Mutating a helical minibinder against an Ekhidna response regulator

The target is a response regulator receiver domain-containing protein from Ekhidna: MKKRIVLIDDDKQTNFLNKLTIERSNVVDEVVIFSSPLEALDYLNKRPDEEKGSLILLDINMPVMDGWEFLRLYATKNQNKAVDKVVMLTSSIDPRDQKLAEENVLVSDLKFKPLSLRMINEIVKLLLK

The starting design is a 63-residue minibinder: MSKEKIEKLLRDNEAKARAFAEIIKELIDEGSPEEEIDKAVDEFDEATESFEKQLKELIKENQ

Predicted structure:
Amino acid sequence: MKKRIVLIDDDKQTNFLNKLTIERSNVVDEVVIFSSPLEALDYLNKRPDEEKGSLILLDINMPVMDGWEFLRLYATKNQNKAVDKVVMLTSSIDPRDQKLAEENVLVSDLKFKPLSLRMINEIVKLLLK
Amino acid sequence: MSKEKIEKLLRDNEAKARAFAEIIKELIDEGSPEEEIDKAVDEFDEATESFEKQLKELIKENQ
Repeated sequence: MKKRIVLIDDDKQTNFLNKLTIERSNVVDEVVIFSSPLEALDYLNKRPDEEKGSLILLDINMPVMDGWEFLRLYATKNQNKAVDKVVMLTSSIDPRDQKLAEENVLVSDLKFKPLSLRMINEIVKLLLK
Repeated sequence: MSKEKIEKLLRDNEAKARAFAEIIKELIDEGSPEEEIDKAVDEFDEATESFEKQLKELIKENQ
């Protein structure tokens, strides 16, 4: 089974650093990166079934469409896609985000960005469930 | 205030991450040996793990 991370973050420097860390970890077969949440949504909605079951790393703080709005739209067309695992990424300690992450059944975890090797190794284990 | 310490830690880490990104990108663009690039990425990862530990401790103290 191909292990895939889908990285969604409008900040290109953050994407660059996270990609480097993910690639050095050697724990996934593919990293797909989007700096546009609309393009990410189109990709996820059009995936063939064999490409489903990805680890989605989703930035909360994106302009125009934040991560919570993205997740809401993702859910409307991916309700039977419980095989994907979603980890929210944040750069703030906003308690509303922590509460929303705990309450949303689609969200497996909330992590601070950028990601360390230790953190990547930890969250990739979600794909083994 | 503990919240001010946490917010400063977050801002300081964001600044460090930007500096590391610039350093690593420059090493790659210059065609530096893979060993030098790997060392810079290791330093970034160590800084990120240190940040995570410090953040956890500050959040605990605020509870």

The site combines a helical face of the target (Q13, F16, L17, L20, T21, R24), a loop at S91 to I93, and a stretch from F112 to M119. Two binder helices lie against it. All structures and binding effects described here are computed, not measured. Target residues are labelled as such below, and all others belong to the binder.

The first round applies K25→R/D45→E/F51→M/E52→K to the starting design. K25 touches target F16, D45 meets target S116 and L117, F51 grazes target F112, and E52 bonds to target S116 and R118. The mutations weaken the predicted association. K52 turns to the target backbone at F112 and P114, and M51 meets target P114. Losing the salt bridge to target R118 may contribute, but no mutation is isolated.

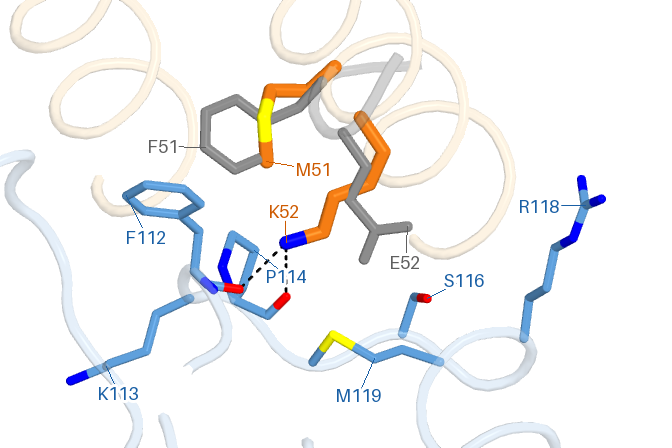
E52→K and F51→M near target F112, P114 and R118, with old side chains gray, new ones orange and target residues blue. The close-ups each come from a single predicted structure, whose polar contacts are dashed; some don't hold up in repeat predictions, and the text doesn't count them.

Round two tries A17→F/I28→F. A17 only brushes target L17 and P114, while I28 rests on target F16. The modelled complex is looser than with the starting design. F17 reaches target T14, L17 and P114, but E52 loses its hydrogen bond to target S116. The added bulk may shift how the helices sit.

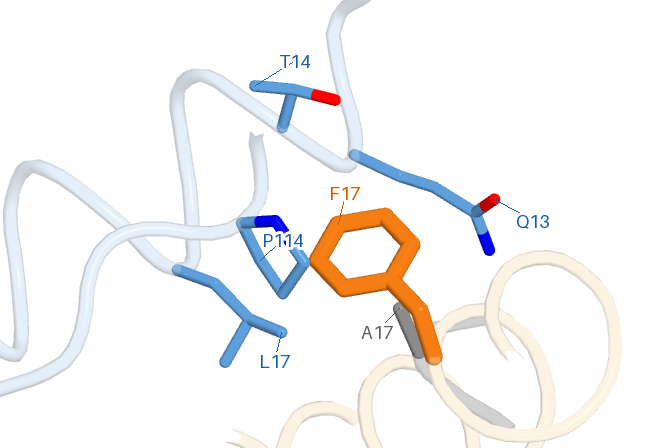
A17→F beside target T14, L17 and P114.

In L10→F/T48→V, the leucine contacts target S92 and F112, and the threonine target P114 and S116. The pair makes for an essentially unchanged binder in the prediction and is not kept. F10 adds target S91 and I93, and V48 keeps the threonine's partners, so broader contact need not bring a gain.

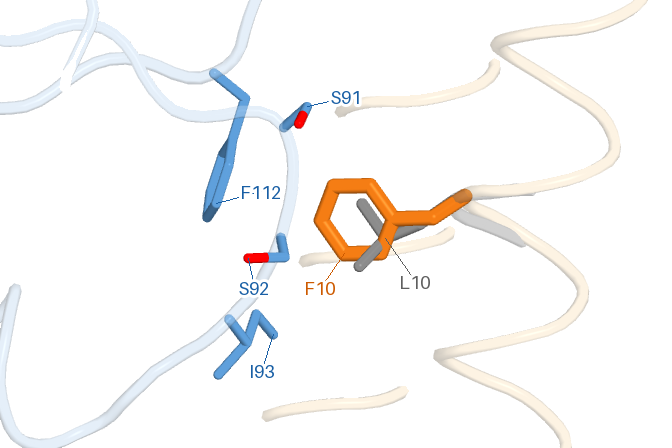
L10→F beside target S91, S92, I93 and F112.

E49→I/E52→R replaces two glutamates near target S116 and R118, of which only E52 is closely engaged. Relative to the starting design, the predicted association weakens greatly. The binder can no longer be placed reliably, so new contacts are unknown. Removing two negative charges and adding a positive one beside target R118 is a plausible cause.

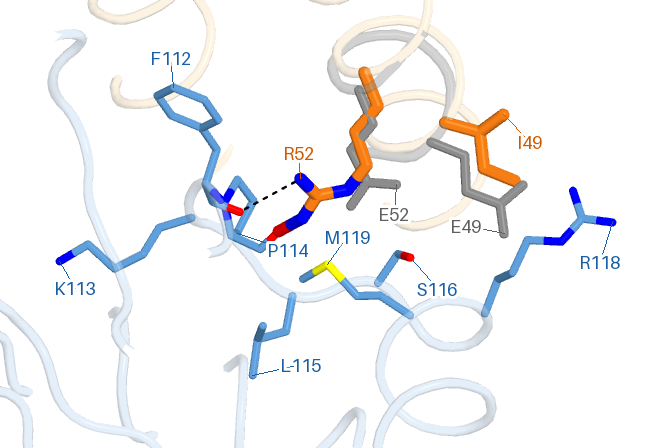
E52→R and E49→I near target S116, R118 and M119.

Round five introduces N13→M/K25→Q. N13 lies at the edge of target K113 and P114, and K25 leans on target F16. The complex is predicted to be tighter, and this design becomes the current lead. M13 settles against target P114, Q25 retains target F16, and D45 gains a salt bridge to target R24. Methionine plausibly suits the nonpolar proline ring, although the two mutations share the credit.

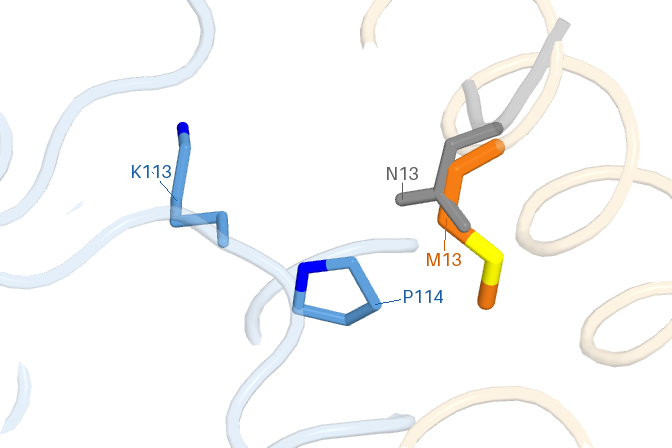
N13→M beside target K113 and P114.

E7→H/F44→K alters a glutamate that grazes target I93 and a ring seated on target L17 and P114. It makes for a worse predicted binder than the current lead. H7 meets target I93, and K44 hydrogen-bonds to target T21 and the target L115 backbone. These bonds probably fail to repay the cost of placing a charge on a nonpolar patch.

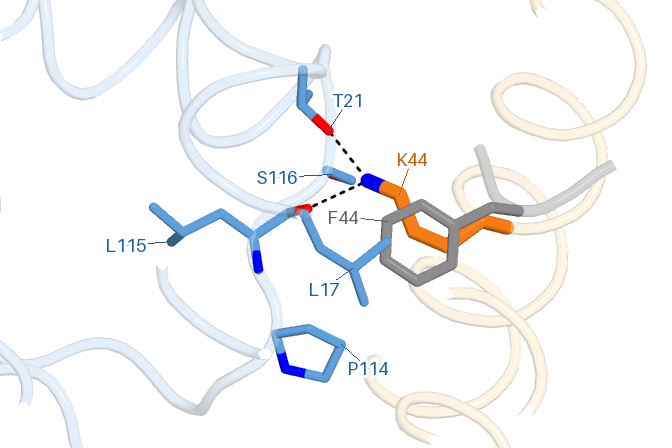
F44→K among target L17, T21, P114 and L115.

Next comes M13→N/E22→D/E43→D/E52→K. M13 covers target P114, E22 brushes target Q13, E43 has no lasting partner, and E52 engages target S116, R118 and M119. The predicted association hardly changes, and the lead stands. N13 withdraws, D22 bonds to target Q13, and K52 again finds the target backbone. E49 takes over the bond to target S116, which may offset the losses.

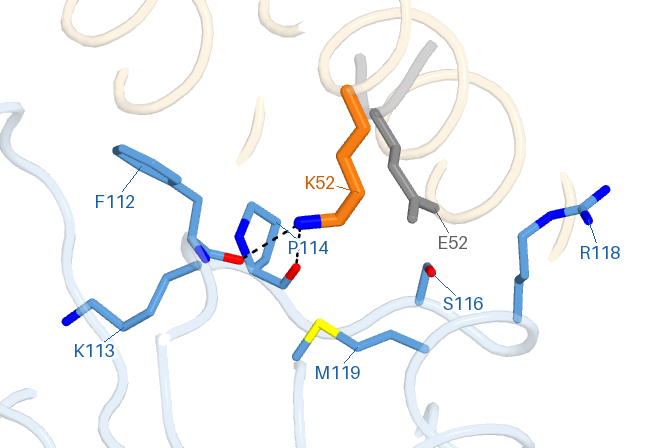
E52→K near target F112, P114, S116 and R118.

M13→I/E52→I replaces the same methionine on target P114 and the glutamate paired with target R118. The modelled complex is about as tight as with the current lead, which is retained. I13 preserves the proline contact, I52 rests on target M119, and E49 again bonds to target S116. The salt bridge from position 52 thus seems dispensable when other contacts compensate.

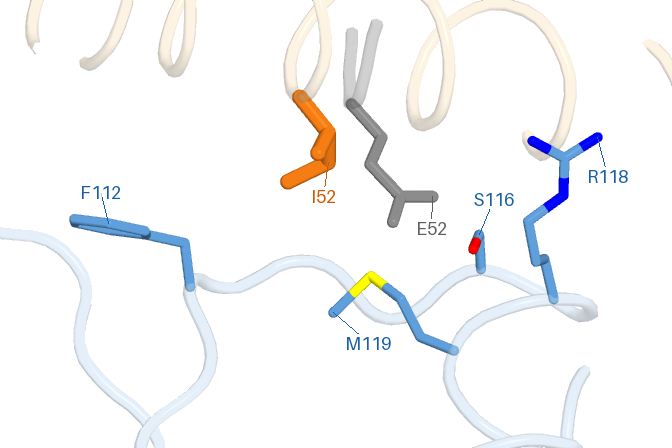
E52→I near target S116, R118 and M119.

Round nine tests L10→M/F44→Y, where L10 touches target S92 and F112, and F44 touches target L17 and P114. The pair makes for a better predicted binder and is carried forward. M10 extends to target S91 and I93, while Y44 stays on target L17. Phenylalanine at position 10 reaches the same residues in round three without a net gain, so either methionine's flexibility or the tyrosine may matter here.

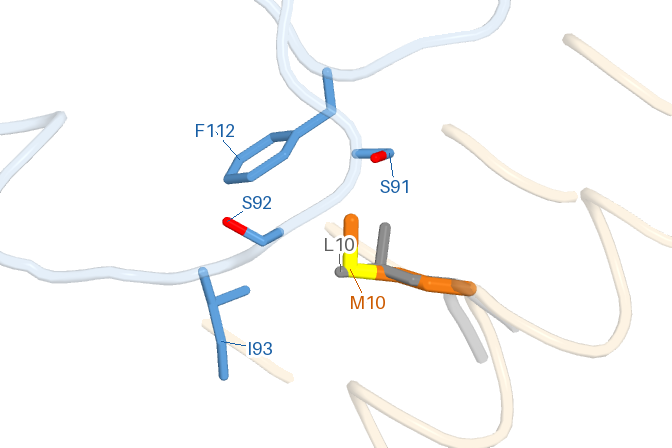
L10→M beside target S91, S92, I93 and F112.

In E14→T/E52→V, E14 has no stable contact, whereas E52 bonds to target S116 and R118. Relative to the current lead, the mutations weaken the computed association. T14 remains unengaged, and V52 scarcely reaches target S116 and M119. Valine may be too short to replace what the glutamate supplies, even though E49 gains bonds to the target backbone.

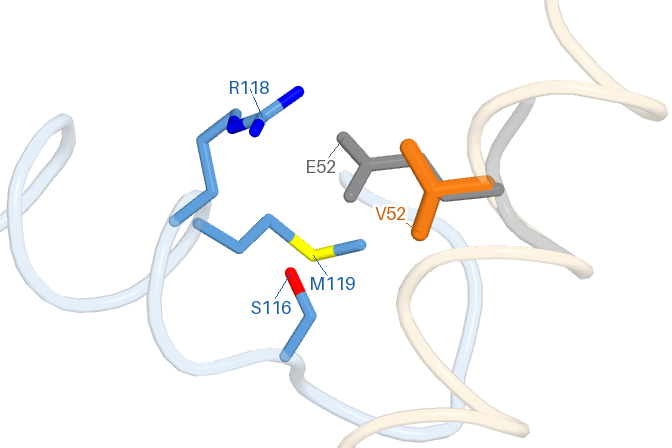
E52→V near target S116, R118 and M119.

E7→L/I24→W changes a marginal neighbour of target I93 and an isoleucine lying on target F16 and L20. The complex is predicted to be far looser than with the current lead. L7 contacts target I93, while W24 leaves target F16 and lies across target L17, L20 and R24. The salt bridge from D45 to that arginine disappears, suggesting that the large ring disturbs the surrounding fit.

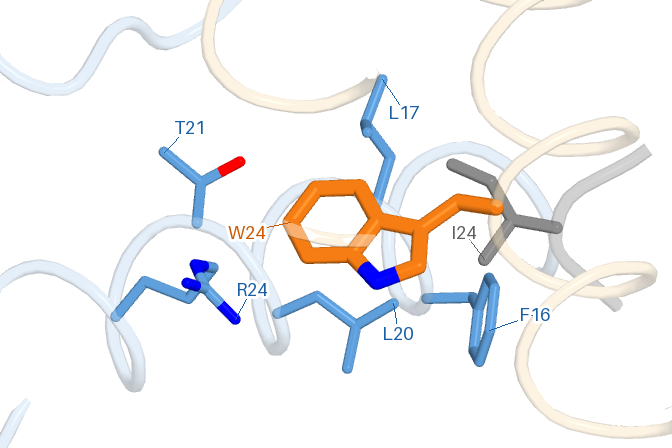
I24→W among target F16, L17, L20 and R24.

Round twelve combines E7→M/M10→G/A21→K/K56→E. E7 is near target I93, M10 spans target S91 to I93 and F112, A21 sits against target Q13 and L17, and K56 faces the like charge of target R118. The set makes for a far worse predicted binder. No dependable binding geometry emerges. Removing the methionine side chain and forcing lysine into an alanine's space are both reasonable suspects.

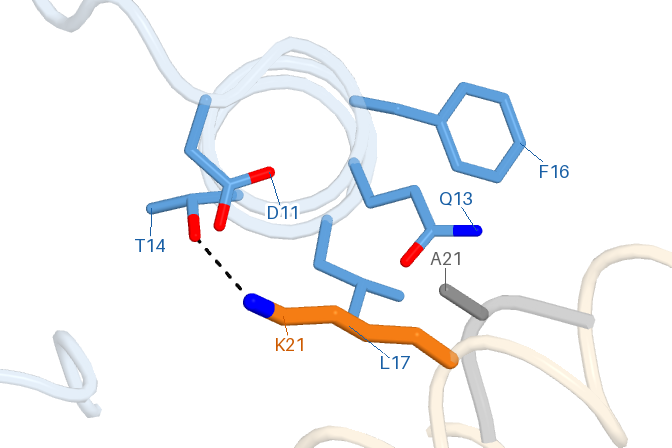
A21→K near target Q13, F16 and L17.

M10→S/F51→Y replaces that methionine along target S91 to I93 and a ring resting on target P114. The predicted association is weaker than with the current lead. S10 and Y51 hydrogen-bond to the target backbone at S91 and K113, respectively. The lost packing at position 10 probably outweighs both bonds.

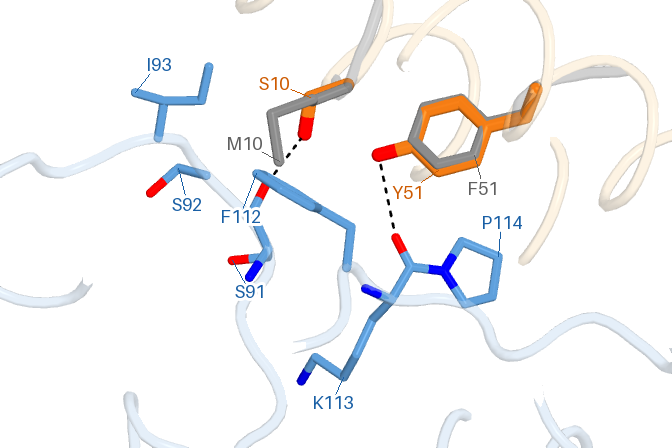
M10→S and F51→Y with target S91, I93, K113 and P114.

A21→V/E52→W enlarges the alanine against target Q13 and L17 and the glutamate bonded to target S116 and R118. The modelled complex is much looser than with the current lead. V21 adds target F16, and W52 covers target F112, P114 and M119, but K3 and I6 lose target I93. One or both larger side chains may lever the binder away from that loop.

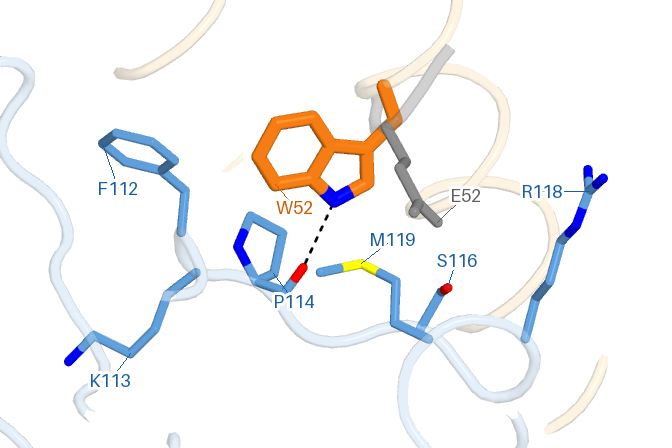
E52→W among target F112, P114 and M119.

Round fifteen applies M1→S/I28→E/D45→E/E52→H. M1 has no regular partner, I28 touches target F16, D45 meets target R24 and L117, and E52 holds target S116 and R118. The combination makes for a better predicted binder and becomes the current lead. S1 stays free, E28 keeps target F16, and E45 both pairs with and lies along target R24. H52 contacts target F112 and M119 and bonds to the target P114 backbone, while E49 engages target R118. Longer reach at 45 and a new fit at 52 may both help, though neither is tested alone.

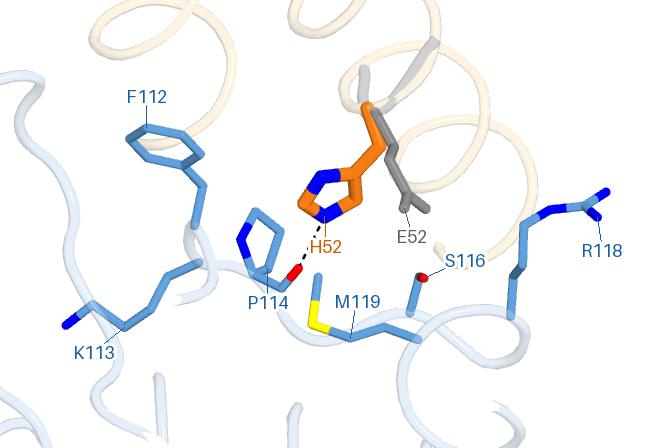
E52→H among target F112, P114, R118 and M119.

Y44→S/H52→Q replaces the tyrosine on target L17 and the histidine against target F112, P114 and M119. Relative to the current lead, the predicted association weakens sharply. Q52 still bonds to the target backbone and touches target M119, but S44 hardly reaches target L17, and I24 loses target L20. The missing ring at 44 seems the likelier cause.

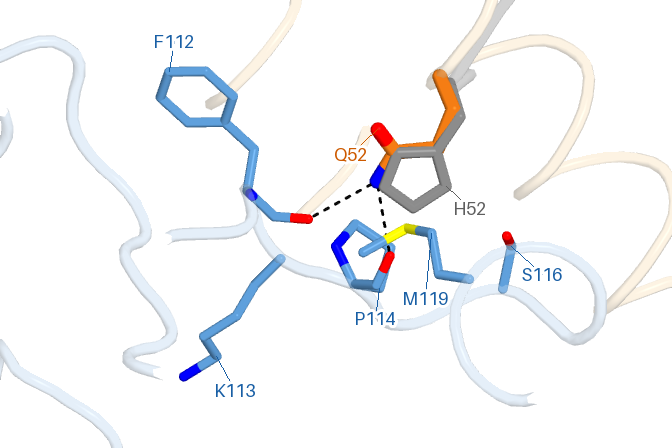
H52→Q near target F112, P114 and M119.

The best design comes from round fifteen, carries M1→S/L10→M/N13→M/K25→Q/I28→E/F44→Y/D45→E/E52→H, and is predicted to bind far better than the start, with a confidently modelled interface: SSKEKIEKLMRDMEAKARAFAEIIQELEDEGSPEEEIDKAVDEYEEATESFHKQLKELIKENQ

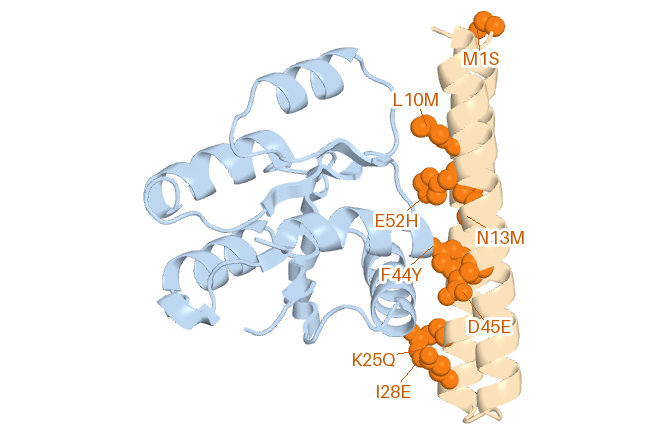
The final complex, with the target pale blue, the binder pale orange and side chains that differ from the start as orange spheres.

Against this target, the predictions favor nonpolar packing of well-matched size: methionine at 10 for target S91, S92 and F112, methionine or isoleucine at 13 for target P114, and an aromatic ring at 44 for target L17. They favor keeping A21 small and I24 aliphatic against the target's helical face. Acidic side chains at 38, 42 and 45 suit target R24, and one at 49 suits target R118. Position 52 accepts several chemistries depending on context, with histidine in the best combination.

The predictions disfavor designs with added bulk at 17, 21 or 24, glycine or serine at 10, lysine or serine at 44, or loss of both acids near target R118. Because these mutations are all tried in combination, each preference remains an inference. Together they suggest that extra hydrogen bonds do not readily make up for lost packing.